A tyrosine near the C-terminus of the target, major sperm protein from Strongyloides, sits against two phenylalanines and an aspartate from a 65-residue minibinder. It marks one side of a broad site made largely of β-strands.

Target sequence: MENFLLKLKPFDMISFPKPIPGNITSESRLLIKNNGHERVAVKIKCTNNKMFKISPVYSTADVGEARLIRLIFITEHDVPMDGKHHFSIHVVPSPESETVCEAFTSERGKNPLIIRIPIFFEKELNRNNTEDKITYLYNEL

Starting binder: MHIYIFPIKSKNKKLYNKAISILESLEKEGLFRLIPFDDKFFKALEDHVKAGGTFKEFKKSYLGI

The two are predicted to dock like this:
Amino acid sequence: MENFLLKLKPFDMISFPKPIPGNITSESRLLIKNNGHERVAVKIKCTNNKMFKISPVYSTADVGEARLIRLIFITEHDVPMDGKHHFSIHVVPSPESETVCEAFTSERGKNPLIIRIPIFFEKELNRNNTEDKITYLYNEL
Amino acid sequence: MHIYIFPIKSKNKKLYNKAISILESLEKEGLFRLIPFDDKFFKALEDHVKAGGTFKEFKKSYLGI
């Protein structure tokens, strides 16, 4: 069922800009909004934790709340061009009375909502690009 | 459960960095609850950043505060 949401738009991927020579990291941002009816706990994983870092890995979001997440590529590594990397977003209901750790070790944590979003690397620096757009893709469960 | 997920990107790095800075400031002030993160919001953010507007100006123009 969850794969349905990943097919909504052609822009359902995490895009990292081409690393700038001399920079240690390349960054992308992910926004998560809880438009549901209950508080949630969120855990974000990646396919390779040497290449990619996530800040924060764990978060919570009350109803109507949102979180801005830093996704980080370590530029020391060769840019993977095989299309086999992704971030996984794990979401479980989490009442205010418990910690994130308790949420993910609970019975609810055995069946989290999991959304996989593939990673893409841009091939050019877009300094002279005349197309000024901020794009986004939402996924609803 | 209704969780909206928005990978944010732009081909214009300067525009992107300014937009992210405003989003970070909105989060820091706890204002995300007031924002629907719909097409209208992102268009308003784009236009504001293209016009060289500040975070303070965006709060006033978009949120009225």
């Amino acid at each position: 069922m969850e794969n349905f949401l990943l097919k909504l738009k052609p822009f359902d991927m995490i895009s990292f800009p081409k690393p700038i020579p001399g920079n240690i990291t390349s960054e992308s941002r992910l926004l998560i909004k809880n438009n549901g009816h209950e508080r949630v706990a969120v855990k974000i994983k990646c396919t390779n934790n040497k290449m990619f870092k996530i800040s924060p890995v764990y978060s919570t979001a009350d109803v109507g709340e949102a979180r801005l997440i830093r996704l980080i590529f370590i530029t020391e590594h060769d840019v993977p061009m095989d299309g086999k990397h992704h971030f996984s977003i794990h979401v479980v209901p989490s009442p205010e009375s418990e910690t994130v750790c308790e949420a993910f070790t609970s019975e609810r944590g055995k069946n989290p909502l999991i959304i996989r979003i593939p990673i893409f690397f841009e091939k050019e620096l877009n300094r002279n690009n005349t197309e000024d757009k901020i794009t986004y893709l939402y996924n609803e469960l | 459960m209704h969780i909206y997920i928005f990978p944010i990107k732009s081909k214009n790095k300067k525009l992107y960095n300014k937009a992210i800075s405003i989003l970070e400031s909105l989060e820091k002030e706890g204002l995300f609850r007031l924002i629907p993160f719909d097409d209208k919001f992102f268009k308003a953010l784009e236009d504001h950043v293209k016009a060289g507007g500040t975070f303070k100006e965006f709060k006033k123009s978009y949120l009225g505060i």

The structures are computed, and every effect on binding described here comes from a calculation rather than an experiment.

The binder's N-terminal strand pairs with the target backbone from Arg29 to Lys33, and with target Thr135. Its two helices and the loop between them cover nearby surface, including that tyrosine, Tyr136. Each trial makes one mutation in the current lead, which at first is the starting binder.

## Trial 1: position 37

With histidine in place of Phe37, the binder is predicted to bind much less tightly. This loop phenylalanine lies against target Leu31, Lys33 and Ala66. Histidine still touches Leu31 and Ala66 but trades the packing on Lys33 for a backbone hydrogen bond, and binder Glu27 loses hold of target Leu68. The smaller, polar ring probably covers this greasy patch poorly.

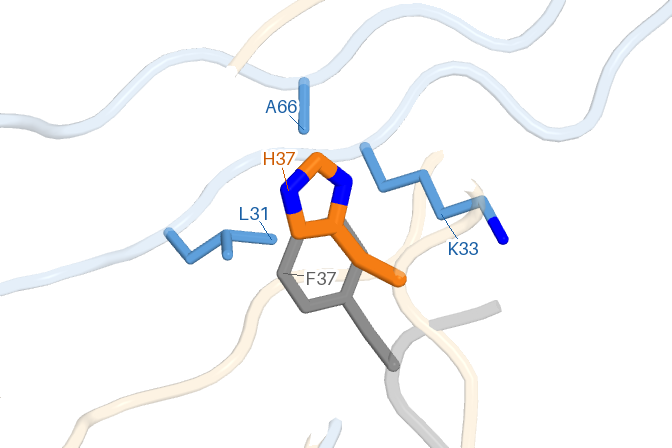
Histidine in place of Phe37 near target Leu31, Lys33 and Ala66, with the old side chain gray, the new one orange and target residues blue. Throughout, dashed lines are the polar contacts of just the one model drawn; only those that persist from model to model count as bonds in the text.

## Trial 2: position 8

Introducing leucine in place of Ile8 increases the predicted affinity. This strand position keeps its backbone hydrogen bond to target Arg29 and now packs against that residue too, while binder Tyr4 gains a hydrogen bond to target Asn35. Leucine branches farther from the backbone, which may help it reach. This becomes the current lead.

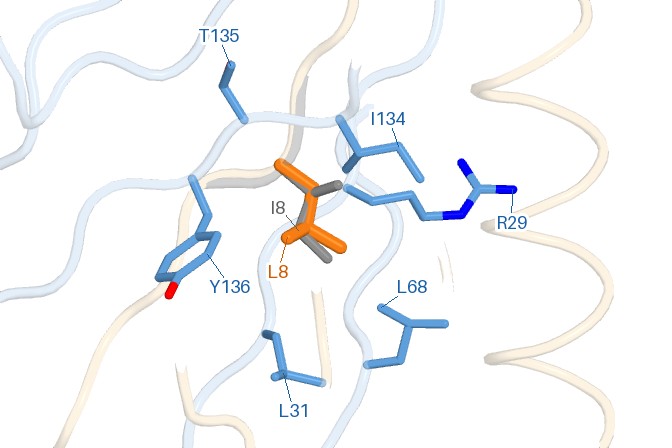
Leucine in place of Ile8, with target Arg29, Leu31 and Tyr136.

## Trial 3: position 24

The variant with leucine in place of Glu24 shows sharply reduced binding in the calculation, and no reliable complex emerges. In the lead, this first-helix glutamate forms a salt bridge with target Arg29. Leucine cannot pair with that charge, which is the likely problem.

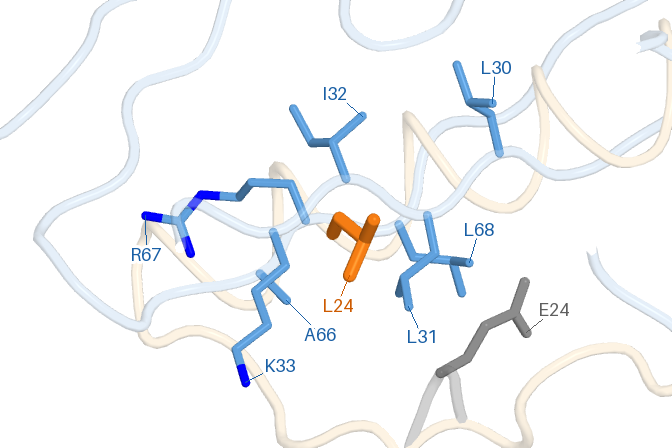
Leucine in place of Glu24, drawn on the lead's pose near target Leu31, Arg67 and Leu68.

## Trial 4: position 19

With lysine in place of Ala19, the modelled binder holds the target far less tightly and has no convincing placement. The alanine, also in the first helix, rests against target Ile134. A long, charged side chain may be hard to fit where a methyl group meets a hydrophobic partner.

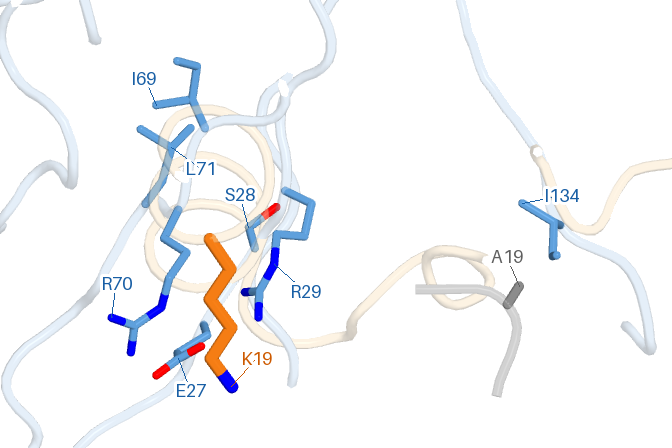
Lysine in place of Ala19, drawn on the lead's pose near target Arg29, Arg70 and Ile134.

## Trial 5: position 11

Putting arginine in place of Lys11 greatly lowers the predicted affinity and leaves the binding mode uncertain. The lysine sits in the loop after the strand, touching target Glu131. Arginine keeps the positive charge, so this contact does not explain the drop.

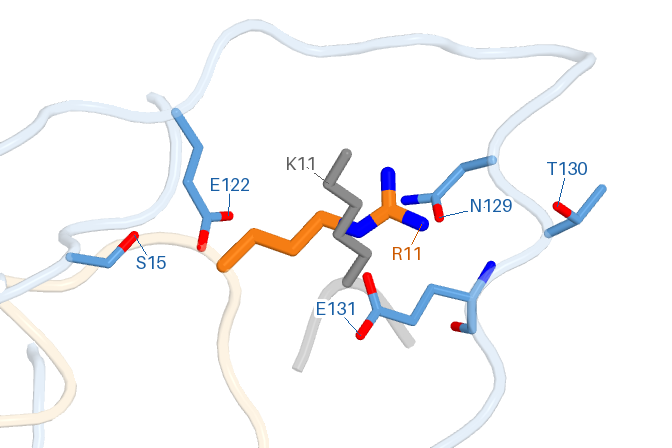
Arginine in place of Lys11, drawn on the lead's pose near target Asn129, Thr130 and Glu131.

## Trial 6: position 3

The variant with tyrosine in place of Ile3 shows reduced computed binding. Isoleucine, near the start of the strand, nestles among target Asn34, Val40 and Val91, whereas tyrosine keeps only Val91. The rigid ring seems a poorer match for this recess than a compact, branched side chain.

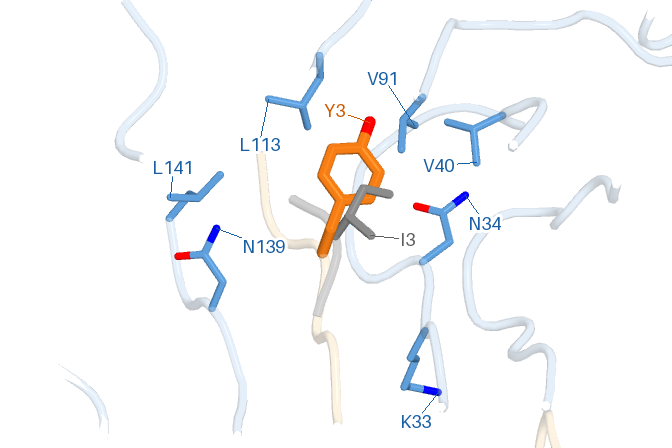
Tyrosine in place of Ile3, with target Asn34, Val40 and Val91.

## Trial 7: position 8

With alanine in place of Leu8, the binder is expected to bind much more weakly, and its position cannot be modelled with confidence. Alanine could still make the backbone hydrogen bond to target Arg29, but it lacks leucine's packing surface. Both leucine and the original isoleucine do far better, suggesting that nonpolar bulk matters here.

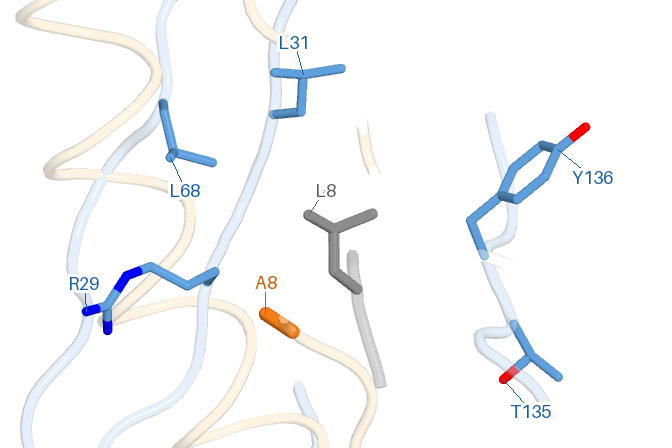
Alanine in place of Leu8, drawn on the lead's pose near target Arg29, Leu31 and Tyr136.

## Trial 8: position 7

Introducing valine in place of Pro7 raises the predicted affinity. Proline, in mid-strand, contacts target Met13, Ile14, Leu30 and Leu137 but has no amide hydrogen to donate. Valine packs against target Phe11 instead and makes a backbone hydrogen bond with Leu137, so better strand pairing is a plausible cause.

Binder Glu46 also gains contact with target Ile134, though both contacts gained in trial 2 disappear. The current lead now carries Val7 and Leu8.

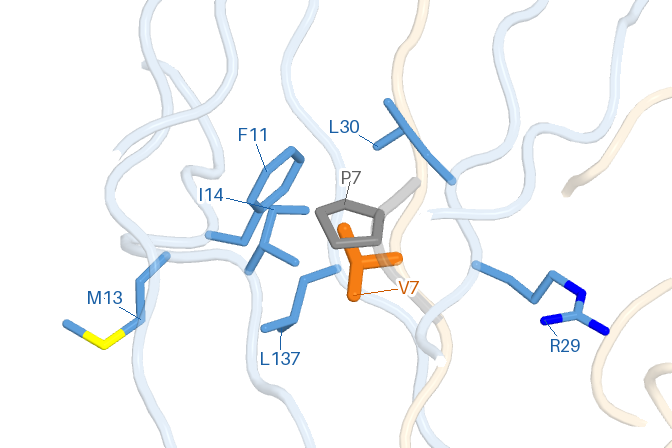
Valine in place of Pro7, with target Phe11, Ile14, Leu30 and Leu137.

## Trial 9: position 9

The variant with arginine in place of Lys9 shows far weaker predicted binding, with no trustworthy docked structure. This strand lysine pairs with the backbone of target Thr135 and lies along Leu137. Arginine's broader tip might fit badly, but the contacts offer no clear explanation.

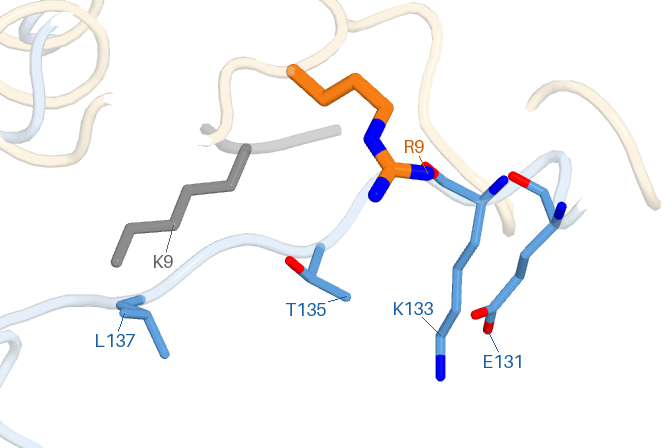
Arginine in place of Lys9, drawn on the lead's pose near target Thr135 and Leu137.

## Trial 10: position 5

With phenylalanine in place of Ile5, the binder appears in the model to bind less tightly. Isoleucine points from the strand into a hydrophobic pocket of target Phe11, Leu30, Ile89, Ile115 and Leu141. Phenylalanine exchanges Phe11 and Leu141 for Ile32 and Asn139, keeping the backbone bond to Asn139. Both side chains are nonpolar, so shape is probably the issue.

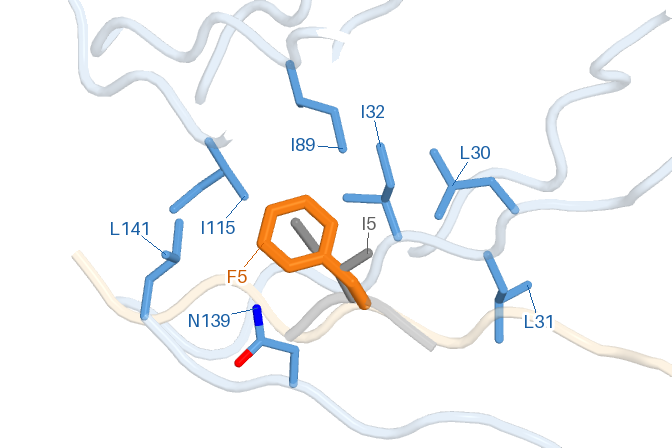
Phenylalanine in place of Ile5, with target Leu30, Ile32, Ile89 and Ile115.

## Trial 11: position 3

Introducing phenylalanine in place of Ile3 decreases the computed affinity. The ring retains target Asn34, Val40 and Val91 and the backbone bond to Leu141, but packs on Leu113 instead of Leu141. Binder Lys9 also slips off target Leu137. Since tyrosine loses ground here too, the ring itself seems more to blame than tyrosine's hydroxyl.

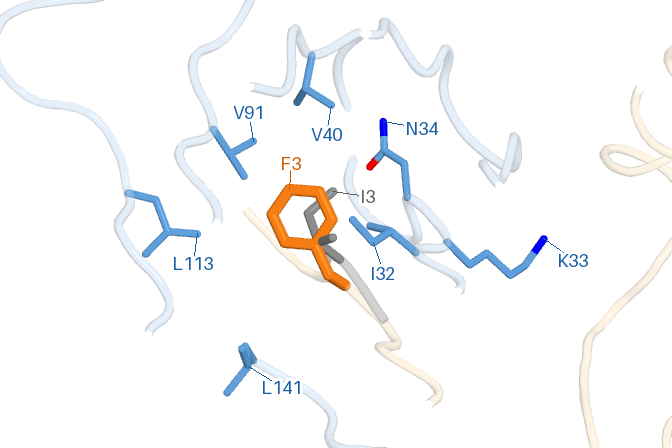
Phenylalanine in place of Ile3, with target Val40, Val91, Leu113 and Leu141.

## Trial 12: position 32

The variant with glutamine in place of Phe32 shows reduced binding in the prediction. The loop phenylalanine covers target Leu31, Ala66 and Leu68. Glutamine leaves both leucines, touching target Glu65 and Ala66 and hydrogen bonding to the Ala66 backbone. That bond apparently cannot repay the lost hydrophobic cover.

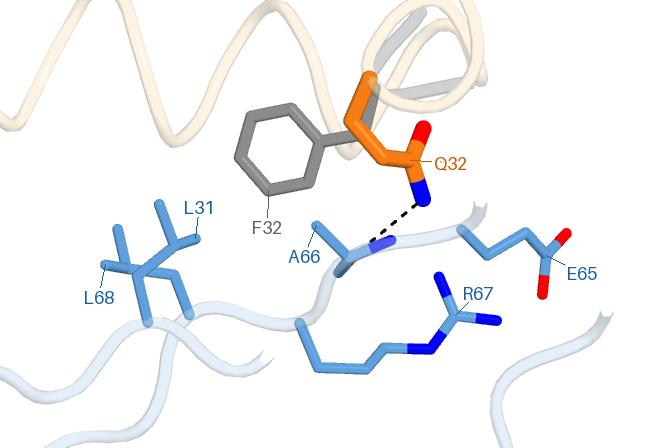
Glutamine in place of Phe32, with target Leu31, Glu65, Ala66 and Leu68.

## Trial 13: position 37

With leucine in place of Phe37, the binder is predicted to bind far less tightly and finds no dependable pose. Leucine is hydrophobic, but may be too small to span target Leu31, Lys33 and Ala66. Taken with the histidine result, this suggests the patch needs a side chain that is both large and nonpolar.

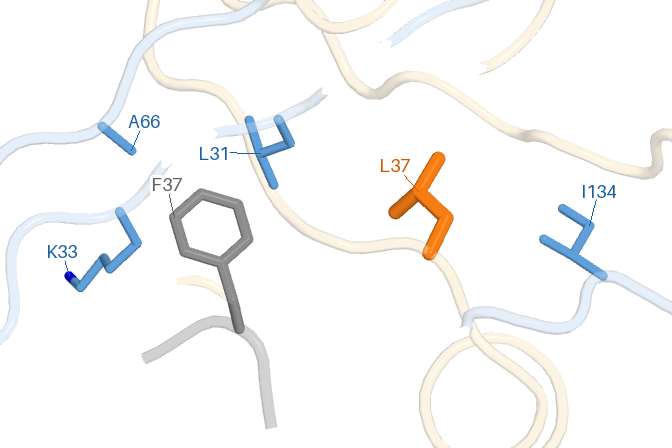
Leucine in place of Phe37, drawn on the lead's pose near target Leu31, Lys33 and Ala66.

## Trial 14: position 1

Introducing histidine in place of Met1 leaves the predicted affinity essentially unchanged. Methionine touches target Val91, Pro93 and Leu113, and histidine keeps only Leu113, while binder Lys9 gains a hydrogen bond to target Ser15. Packing at the chain's tip may contribute little. The lead keeps methionine.

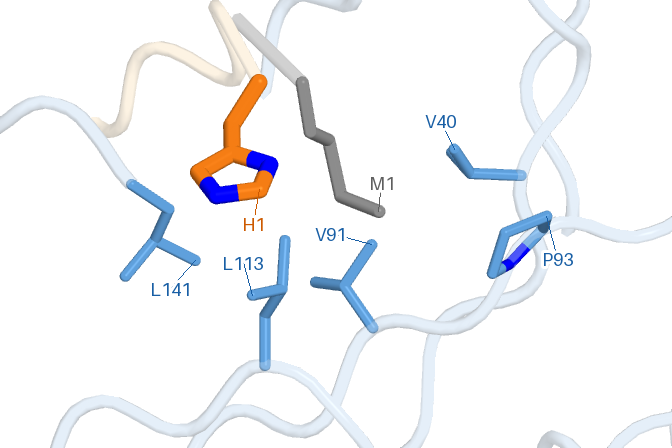
Histidine in place of Met1, with target Val91, Pro93 and Leu113.

## Trial 15: position 8

The variant with methionine in place of Leu8 shows about the same computed binding. In the current lead, leucine contacts target Ile134 and Tyr136, and methionine keeps just Ile134. It presumably supplies the bulk that alanine lacks, without isoleucine's branching next to the backbone. Leucine stays.

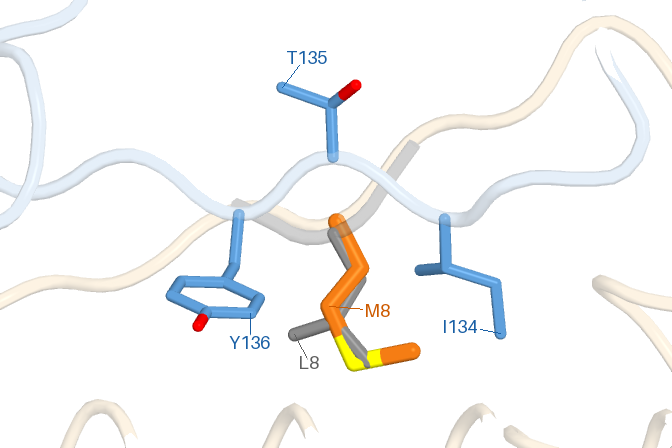
Methionine in place of Leu8, with target Ile134, Thr135 and Tyr136.

## Trial 16: position 27

With isoleucine in place of Glu27, the binder is expected to bind much less tightly. This first-helix glutamate packs against target Leu68 and hydrogen bonds to its backbone. Isoleucine touches target Ala66, Arg67 and Leu68 but cannot make that bond, and binder Phe32 loses Leu68. The polar anchor seems worth more than the extra packing.

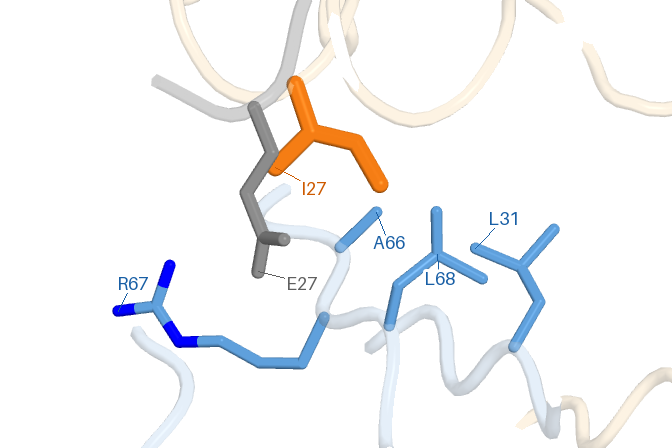
Isoleucine in place of Glu27, with target Ala66, Arg67 and Leu68.

## Trial 17: position 2

Putting lysine in place of His2 makes little difference to the predicted affinity. The hydrogen bond to target Glu140 and the packing on Gly36 go, but the backbone bonds to Asn35 and Gly36 remain. The main chain probably does most of the work here, and the lead keeps histidine.

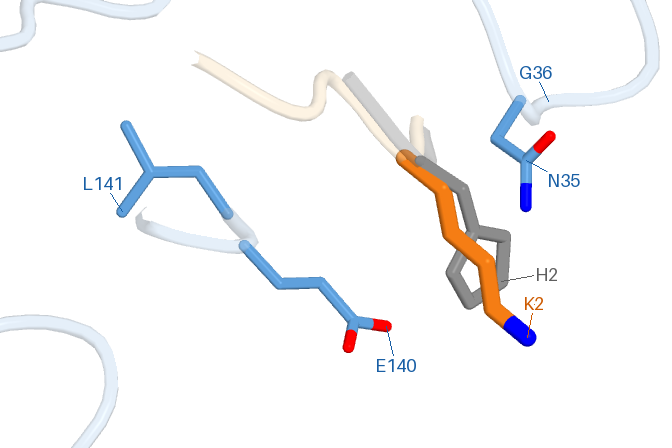
Lysine in place of His2, with target Asn35, Gly36 and Glu140.

## Trial 18: position 39

The variant with glutamate in place of Asp39 shows roughly unchanged binding in the model. Aspartate, in the second helix, hydrogen bonds to target Tyr136 through both its side chain and its backbone, whereas the longer glutamate only grazes it. Those bonds appear dispensable, and the lead keeps aspartate.

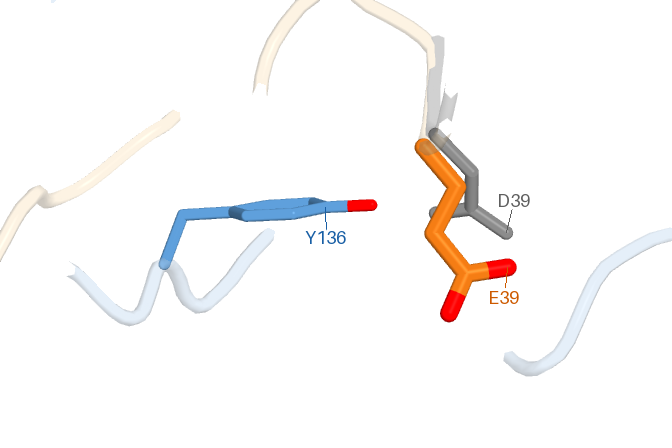
Glutamate in place of Asp39, with target Tyr136.

## What this target wants from a binder

The best design carries valine in place of Pro7 and leucine in place of Ile8. It is predicted to bind far better than the starting binder, with a confidently modelled interface.

Final binder: MHIYIFVLKSKNKKLYNKAISILESLEKEGLFRLIPFDDKFFKALEDHVKAGGTFKEFKKSYLGI

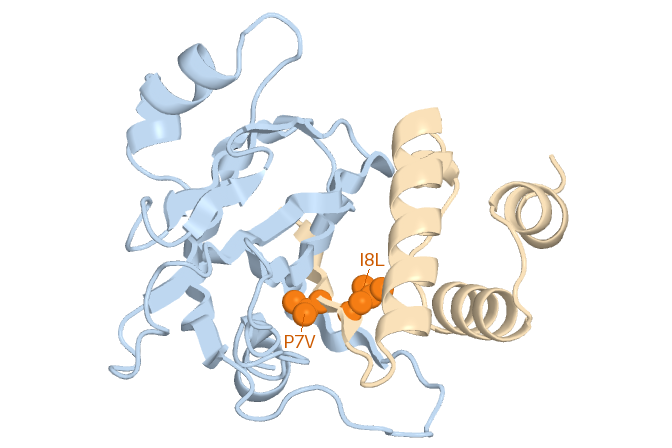
The final complex, with the target pale blue, the binder pale orange and the side chains that differ from the start as orange spheres.

The predictions favor a binder strand that pairs on both edges, with target Leu31 and Lys33 on one side and Thr135, Leu137, Asn139 and Leu141 on the other. Along that strand they prefer isoleucine to aromatic rings at positions 3 and 5, valine to proline at 7, and leucine or methionine at 8.

Beyond the strand, they favor phenylalanines at binder positions 32 and 37 over the patch around target Leu31 and Ala66. They also favor keeping two glutamates, Glu24 for target Arg29 and Glu27 for the backbone of target Leu68. Binder positions 1, 2 and 39 each tolerate the one substitution tried.

The changes to avoid, by these predictions, are shrinking the binder's hydrophobic anchors or making them polar, swapping either glutamate for a greasy side chain, putting lysine in place of Ala19, and putting arginine in place of Lys9 or Lys11.